A nanobody against a NIPSNAP domain-containing protein: reading the interface one step at a time

The target is a NIPSNAP domain-containing protein from bacteria.

Target sequence: MKTYELRTYWLSTPEAAQAYVDTHWPRHIPSLSKFGITTRGIWLAAATEYDPSNRVVALVSYADGIDPAAASADFMGSADFREDMAGFSPADILRVEAVALEPAAASPLA

Starting nanobody sequence: QVQLVESVGGLVQPGDSLRLSCAASGPITFILSMAWFRQVPGKEREFVSHIYLEELIKYADSVEGRFTISRDSAKRTVYLQMNTLAPEDTAAYYCAAVNEKPRYYYRPESYASWGQGTLVTVSS

Modelled complex:
């Protein structure tokens, strides 16, 4: 079974979140694949009166035998990462949380 | 939980240079901010330098122009190049990290993970 990771990115403005989900994450999809990281979904989280934050949510999986921390570090240090982020201000990413997930037996993504 | 391990410090003469490194390990996949602090016994931890990703860099006034922070994201390592060392730079140096862009980057409370510290002594 693959290791999954749910990532939440907090962005500084609605515009930054929109750009991240519409422009920069689509560039990340093929780049991440080179490091054994498959994108399973990307979403713009709905802002509410109880949580007005600007969030992008991504679900990725790591190929069998890949160390998630090492693969992510290699990607973040790569030219692909820098090219993917061209035109996006890194200061607009305020926080990132990542939760490792193990698929349940009945999960459609296994 | 990220673990941070600083390189061995040292005893140097005034005017010398020394480079510190701090390597992060553990299952966490993201480290947005890394920083260096220092502490003289009996005093509070003092901000030295901060780096967000590889781009937004801040220095304490007392070290600006003499110290340089950098990082290697692939190695999950931050560096502090310390030039023109003076006796007042004598302290334990601590590496720190957090998975956000801290509003108050110069406050120790902004950081979630800390190294054990490494001693730098500049002889007088």

Nobody has made or tested any of these nanobodies: the structures are computed, and every effect on binding is a prediction. Residues are numbered straight along each chain as shown.

Let's begin with the starting nanobody as the parent, our name for the best design so far. In CDR1, the binder's Thr29 hydrogen-bonds to the target's Glu5 and also touches Pro68, Ala69 and Ser72. In CDR3, its Asn99 pairs backbone to backbone with the target's Val96. Is complex formation favoured or disfavoured by T29M+N99Y? Disfavoured, and strongly, by prediction, so the parent stays. Neither new side chain can be placed reliably, so there are no new contacts to read. One likely reason is that methionine cannot replace threonine's hydrogen bond to Glu5, but two mutations made together cannot be blamed separately.

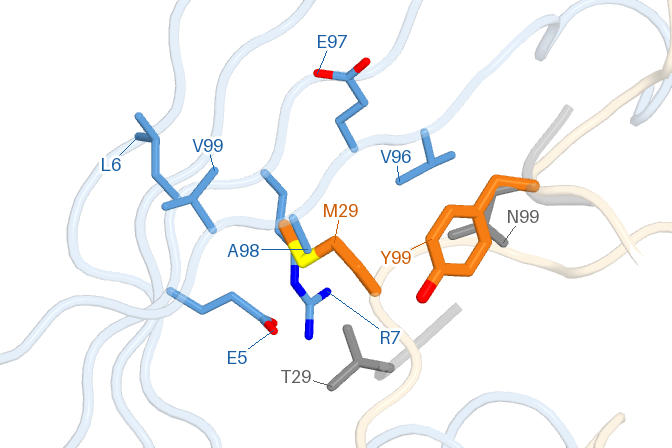
T29M+N99Y laid onto the parent's pose, near the target's Glu5, Arg7 and Val96, with old side chains gray, new ones orange and target residues blue. Here and below, any dashes link polar atoms that lie close in one sampled model; a bond that most other predictions lack is treated as absent in the text.

Stay in CDR1 and move one residue along. The binder's Phe30 lies against the target's Arg7, Met76, Val96 and Ala98, while Glu100 in CDR3 touches Arg95. Would you expect F30I+E100Q to help this binder engage the target? Yes, the prediction is that it helps, and the double mutant becomes the parent. Ile30 keeps Arg7, Met76 and Val96 but gives up Ala98. Gln100 still touches Arg95, and nearby Thr29 loses Ala69. If anything the contacts thin out, so they don't explain the gain, nor do they say which mutation brings it.

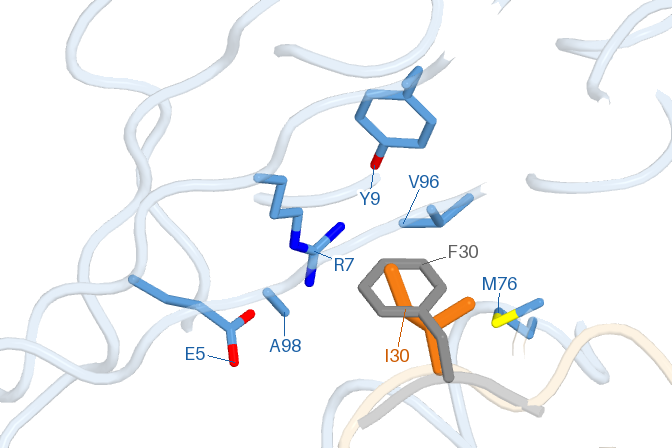
F30I beside the target's Arg7, Met76, Val96 and Ala98.

Now CDR2. The side chain of the binder's Tyr52 hydrogen-bonds to the backbone of the target's Pro90 and Ile93, and its ring rests on Pro90. Asn99 still holds Val96 through its backbone. Say whether Y52R+N99P hurts or helps the binder's binding to the target. It hurts, badly, according to the prediction, and the parent is kept. The model gives no trustworthy position for either new residue. Proline restricts the backbone, which is a plausible problem at a position bonded through its backbone, but arginine's share of the loss stays unknown.

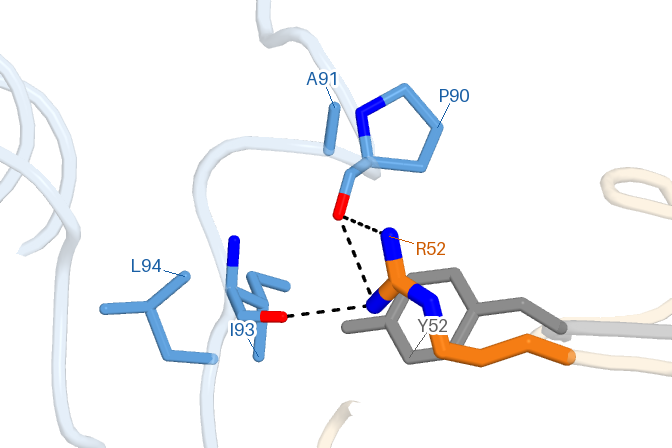
Y52R near the target's Pro90, Ala91, Ile93 and Leu94.

What about the middle of CDR3? The binder's Lys101 shares a backbone-to-backbone hydrogen bond with the target's Leu94, and its side chain lies along Ala91 and Leu94. Tyr104 has no lasting contact with the target. In the computational model, does K101L+Y104E tighten or loosen the complex? It tightens it, and the pair is carried forward. Leu101 keeps the backbone bond and Ala91 but loses its side-chain contact with Leu94. Glu104 touches nothing, and the binder's Leu53 comes away from Pro90. Greasy leucine may simply suit Ala91 better than charged lysine, though this step alone cannot separate the two mutations.

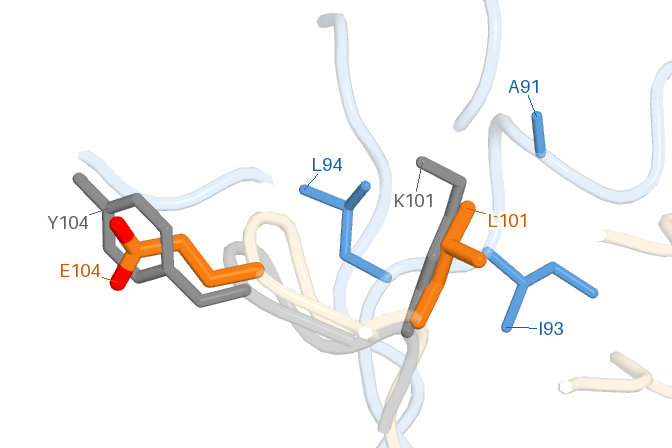
K101L+Y104E near the target's Ala91, Ile93 and Leu94.

Here is a residue that makes no lasting contact at all: the binder's Val98, in CDR3 just before Asn99. Tell me whether V98G leaves the binder binding the target better or worse than the parent. Better, the model predicts, and since this mutation comes alone, the gain is its own. Gly98 touches nothing either, but its neighbours change. Asn99 adds a side-chain hydrogen bond to the backbone of Val96, Leu53 returns to Pro90 and Leu101 to Leu94, while Tyr52 lets go of Pro90 and keeps Ile93. Glycine gives a backbone more freedom, which may let the loop settle better. V98G joins the parent.

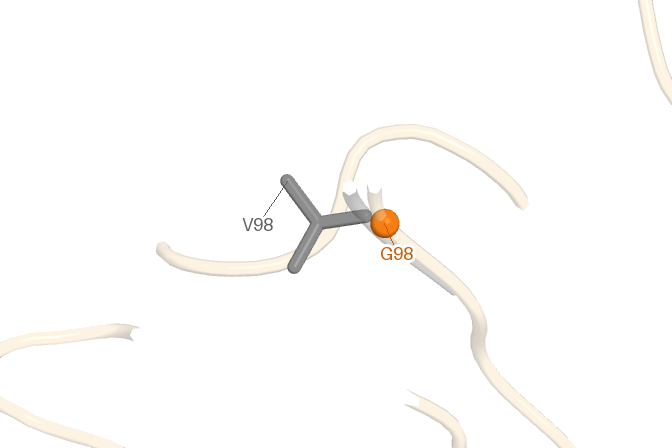
V98G, with no target residue close enough to be drawn.

So Asn99 now holds the target's Val96 twice, once through its backbone and once through its side chain. Is N99A something I'd regret ordering, binding-wise? Probably: binding is predicted to get much worse, and the parent stands. Ala99 keeps the backbone bond but has no polar group with which to make the second one. Elsewhere, Ile30 loses Met76 and Leu101 loses Leu94. The missing side-chain hydrogen bond is the likeliest reason, and here no second mutation clouds the view.

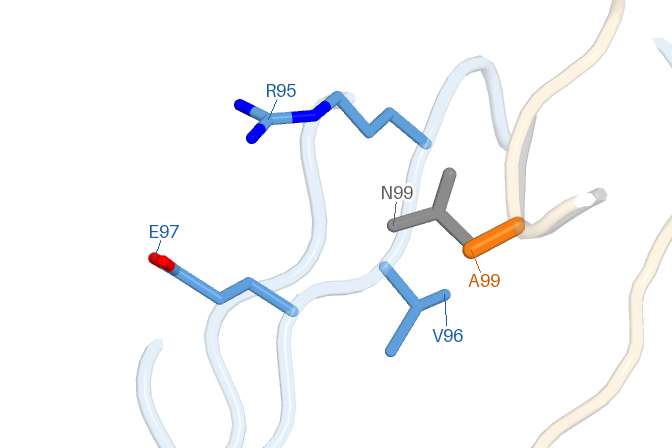
N99A beside the target's Arg95, Val96 and Glu97.

Can we test position 101 by itself? In the parent, the binder's Leu101 touches the target's Ala91 and Leu94 and keeps its backbone bond to Leu94. Is complex formation favoured or disfavoured by L101K? Disfavoured, in the model's estimate, by a plain margin, and leucine stays. Yet Lys101 shows the very same contacts, so a list of contacts cannot explain the loss. The likely difference is charge, since lysine brings one to a greasy patch. The result also suggests that leucine contributes to the earlier gain of K101L+Y104E.

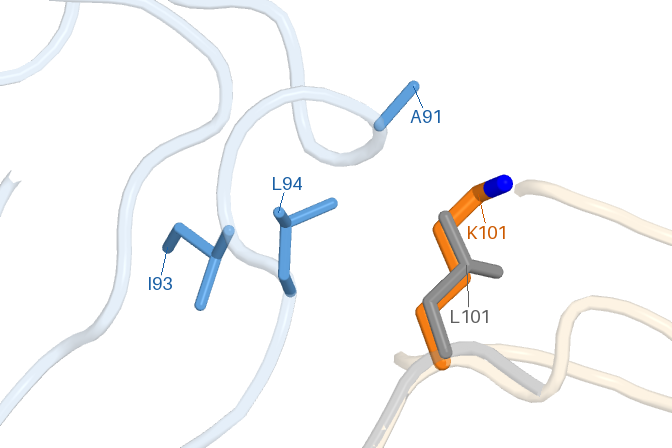
L101K near the target's Ala91, Ile93 and Leu94.

Back to Asn99, with its two hydrogen bonds to the target's Val96. Suppose its replacement is bulkier than alanine but still greasy. Would you expect N99V to help this binder engage the target? No, it is predicted to hinder engagement, plainly though not drastically, so the parent is unchanged. Val99 keeps the backbone bond and loses the side-chain one, just as alanine does. The simplest inference is that extra bulk does not make up for the lost polar group.

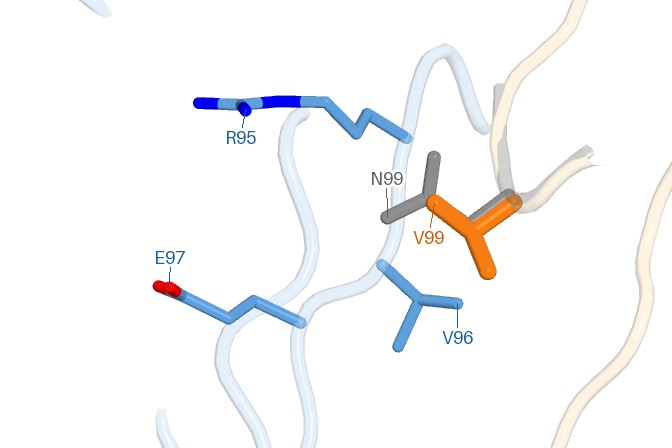
N99V beside the target's Arg95, Val96 and Glu97.

Next, two leucines at once. The binder's Leu56, in CDR2, rests on the target's Pro90 and Ala91, and Leu101 touches Ala91 and Leu94. Say whether L56N+L101V hurts or helps the binder's binding to the target. It hurts, and the predicted loss is large; both leucines remain. Asn56 merely grazes Ala91, and Val101 keeps its backbone bond but neither side-chain contact. Tyr52 recovers its bond and contact at Pro90 and adds Ala91, evidently not enough to compensate. Polar asparagine and shorter valine both offer less greasy surface, which may be the reason, but the shares are unknown.

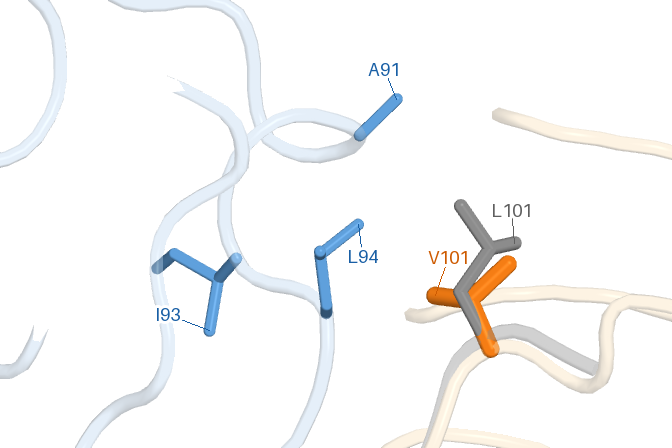
L101V near the target's Ala91, Ile93 and Leu94.

What happens when CDR1 gains a charge and CDR2 a bigger ring? The binder's Ile30 touches the target's Arg7, Met76 and Val96, and Tyr52's side chain bonds to the backbone of Ile93. In the computational model, does I30R+Y52W tighten or loosen the complex with the target? It loosens it, by a lot, and the parent holds. Trp52 actually gains, bonding to the backbone of Pro90 and Ile93 and touching Pro90, Ile93 and Leu94. But Arg30 finds no lasting contact, the whole nanobody sits differently, and Thr29 loses Glu5 and Pro68. Repulsion between Arg30 and the target's Arg7, both positive, is a reasonable suspect.

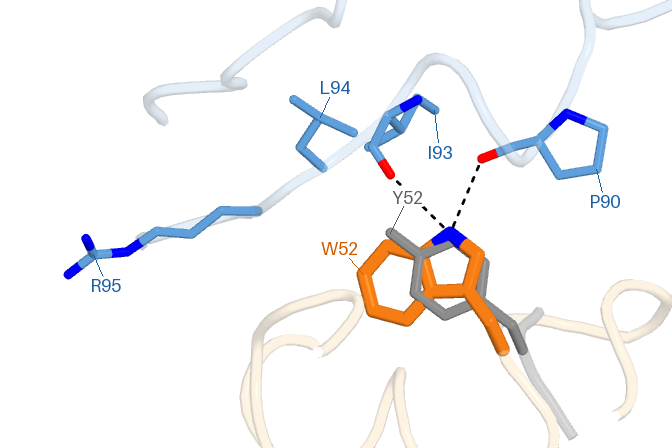
Y52W near the target's Pro90, Ile93, Leu94 and Arg95.

Keep position 30 greasy, then, but make it large. Ile30 still touches the target's Arg7, Met76 and Val96, and Gln100 touches Arg95. Tell me whether I30W+Q100A leaves the binder binding the target better or worse than the parent. Worse, and by a wide predicted margin, so nothing is carried forward. The model cannot settle either new side chain, which leaves no contacts to compare. Tryptophan may be too big for the space isoleucine fills, but the loss of Gln100 could matter as well.

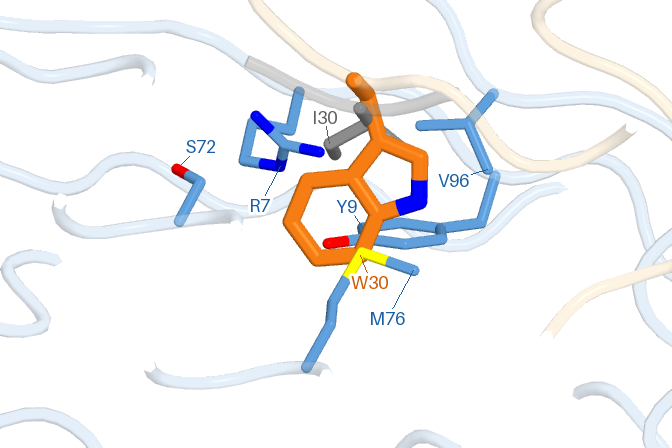
I30W near the target's Arg7, Tyr9, Ser72, Met76 and Val96.

Turn to the binder's Leu53, in CDR2, which rests on the target's Pro90, and to Ile28, in CDR1, which only grazes Ala69. Is I28V+L53Y something I'd regret ordering, binding-wise? No, it is predicted to improve binding, and the pair becomes the parent. Tyr53 now reaches Met76 and Phe81 as well as Pro90, and Tyr52 touches Pro90 again. Val28 grazes Ala69 as before, while Ile30 loses Met76 and Leu32 loses Arg95. Tyrosine's larger, aromatic side chain plausibly accounts for the new reach, though the two mutations are not tested apart.

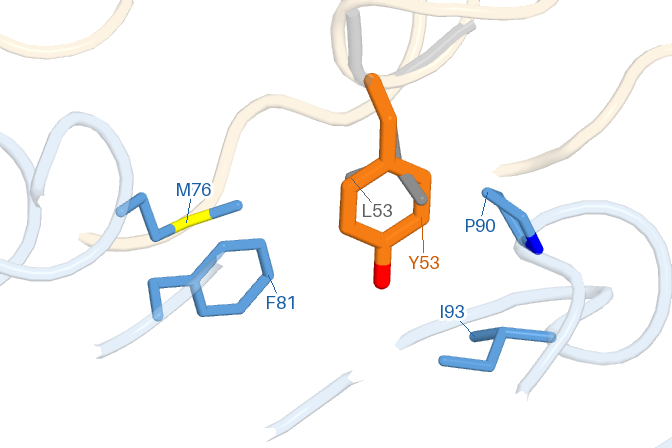
L53Y near the target's Met76, Phe81, Pro90 and Ile93.

That puts two tyrosines side by side in the binder. Tyr52 rests on the target's Pro90 and bonds through its side chain to the backbone of Ile93; Tyr53 touches Met76, Phe81 and Pro90. Is complex formation favoured or disfavoured by Y52I+Y53L? Disfavoured, the prediction says, by a plain margin, and both tyrosines stay. Ile52 just grazes Pro90 and makes no hydrogen bond, while Leu53 keeps only Pro90. Leu32 gains Ile93. The likely reason is that neither replacement has tyrosine's ring or its polar group.

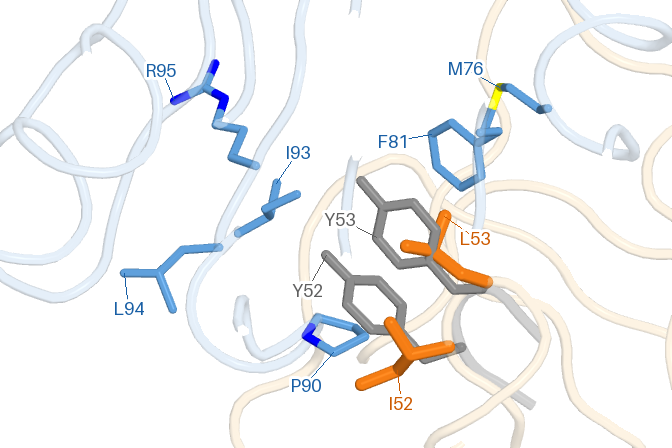
Y52I+Y53L near the target's Met76, Phe81, Pro90 and Ile93.

What if Tyr52 keeps its ring and loses only its hydroxyl? It still rests on the target's Pro90 and bonds to the backbone of Ile93, and Val28 grazes Ala69. Would you expect V28P+Y52F to help this binder engage the target? No, it is expected to hinder engagement severely, so the parent is retained. Phe52 stays on Pro90 without the hydrogen bond, and Pro28 touches nothing. Leu32 gains Arg95, but Tyr53 loses Met76, Leu56 loses Pro90 and Leu101 loses Leu94. The missing hydroxyl probably matters, but proline in CDR1 may do harm too.

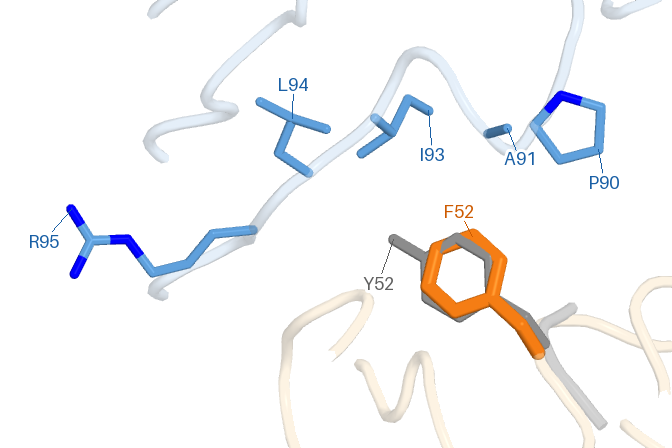
Y52F near the target's Pro90, Ala91, Ile93 and Leu94.

Both residues of the next pair meet the same target residue, Val96. The binder's Leu32, in CDR1, touches it, and Asn99 bonds to it through backbone and side chain. Say whether L32M+N99M hurts or helps the binder's binding to the target. It hurts, with a large predicted loss, and the parent carries on. Met32 still touches Val96. Met99 keeps only the backbone bond, and Leu101 loses Leu94. The lost side-chain hydrogen bond is again the likely cause, though L32M cannot be cleared.

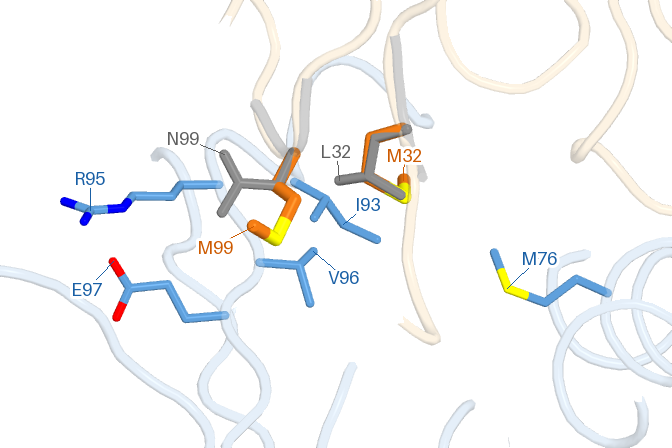
L32M+N99M near the target's Met76, Ile93, Arg95 and Val96.

And if Leu32, resting on the target's Val96, gains a charge? Alongside it, Glu54 in CDR2 does no more than brush Gly77 and Arg82. In the computational model, does L32K+E54D tighten or loosen the complex with the target? It loosens it greatly, and the parent is untouched. Neither new side chain has a dependable position. A charged lysine is a poor match for greasy Val96, which is the likelier reason, but the part played by E54D remains open.

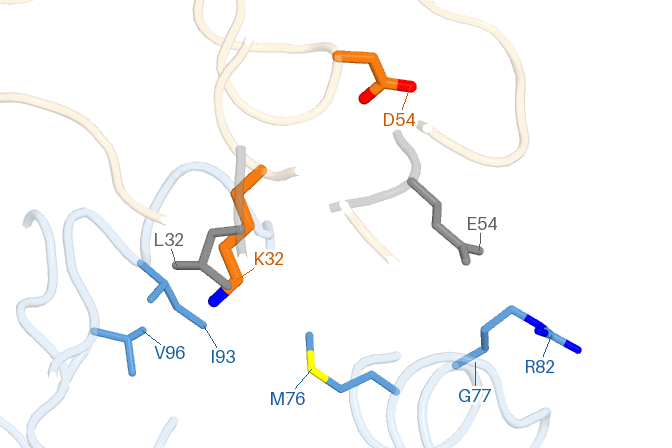
L32K+E54D near the target's Met76, Gly77, Arg82 and Val96.

How particular is position 101? The binder's Leu101 touches the target's Ala91 and Leu94 and bonds to Leu94 through its backbone; Gly26, in CDR1, just grazes Ala69. Tell me whether G26V+L101I leaves the binder binding the target better or worse than the parent. Worse, and the predicted drop is large, so both original residues stay. The model places neither replacement with confidence. Isoleucine is as greasy as leucine but branches differently, and valine adds bulk where glycine had none. Either could be at fault.

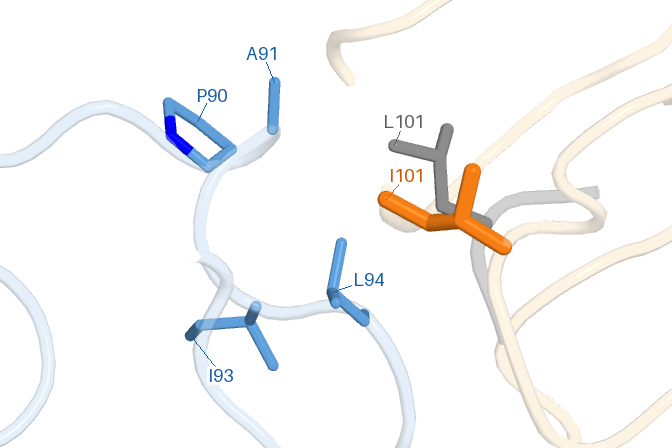
L101I near the target's Pro90, Ala91, Ile93 and Leu94.

Consider two residues that return to what the starting nanobody had. The parent's Ile30 touches the target's Arg7 and Val96, and Tyr53 touches Met76, Phe81 and Pro90. Is I30F+Y53L something I'd regret ordering, binding-wise? Probably; binding is predicted to get worse, by a plain margin, and the parent remains. Phe30 does touch more, adding Met76 and Ala98, and Leu32 regains Arg95. But Leu53 keeps only Pro90. Losing the larger, aromatic Tyr53 may outweigh what Phe30 gains, though the pair leaves that unproven.

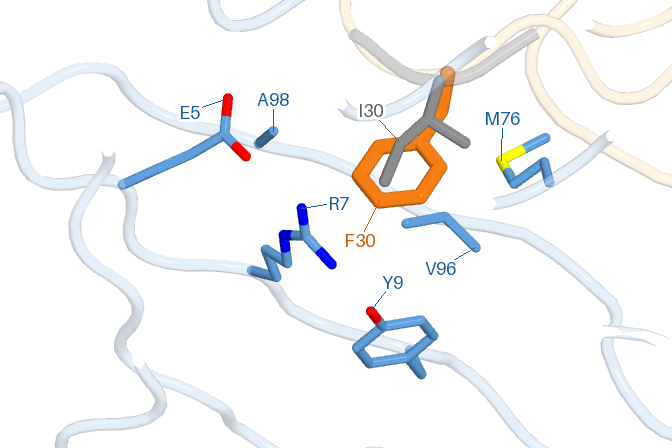
I30F near the target's Arg7, Met76, Val96 and Ala98.

So which design comes out best? It is the parent created by I28V+L53Y, predicted to bind far better than the starting nanobody. It carries I28V, F30I, L53Y, V98G, E100Q, K101L and Y104E.

Best nanobody sequence: QVQLVESVGGLVQPGDSLRLSCAASGPVTIILSMAWFRQVPGKEREFVSHIYYEELIKYADSVEGRFTISRDSAKRTVYLQMNTLAPEDTAAYYCAAGNQLPREYYRPESYASWGQGTLVTVSS

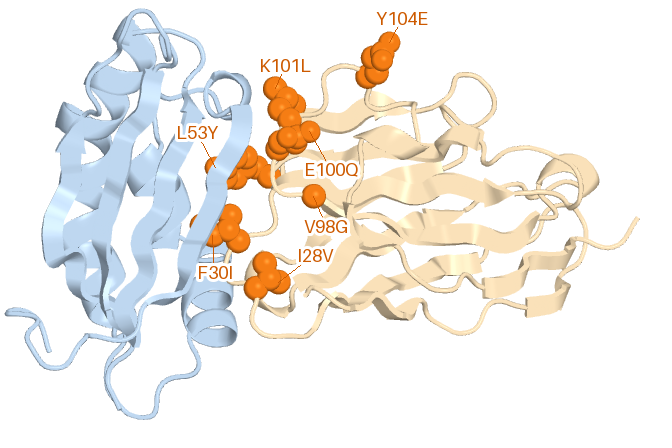
The whole complex, target pale blue and binder pale orange, with the side chains that differ from the starting nanobody as orange spheres.

What, then, does this target want from a binder? The predictions favor a greasy surface with a few well-placed hydrogen bonds. The clearest case is Asn99: every replacement is predicted to lose, and alanine and valine lose on their own, so keep a side chain there that can bond to the backbone of Val96. At position 101, facing Ala91 and Leu94, leucine is favored. Lysine alone is worse, and valine and isoleucine fare badly in pairs, so being greasy may not be enough.

In CDR2, keep Tyr52, whose ring meets Pro90 and whose side chain bonds to the backbone of Ile93. Arginine, tryptophan, isoleucine and phenylalanine all lose there, though always with a partner mutation. Tyrosine is also favored at 53, where it reaches Met76 and Phe81, and leucine at 56, against Pro90 and Ala91; the evidence for both comes from pairs. In CDR1, the predictions lean towards isoleucine at 30 and leucine at 32, and away from a positive charge at either, again only from pairs. Thr29, with its bond to Glu5, is worth keeping.

Look beyond the contacts too. Gly98 touches nothing, yet its arrival alone is predicted to help. And more contacts do not guarantee a better design: Trp52 and Phe30 both gain some in designs predicted to be worse.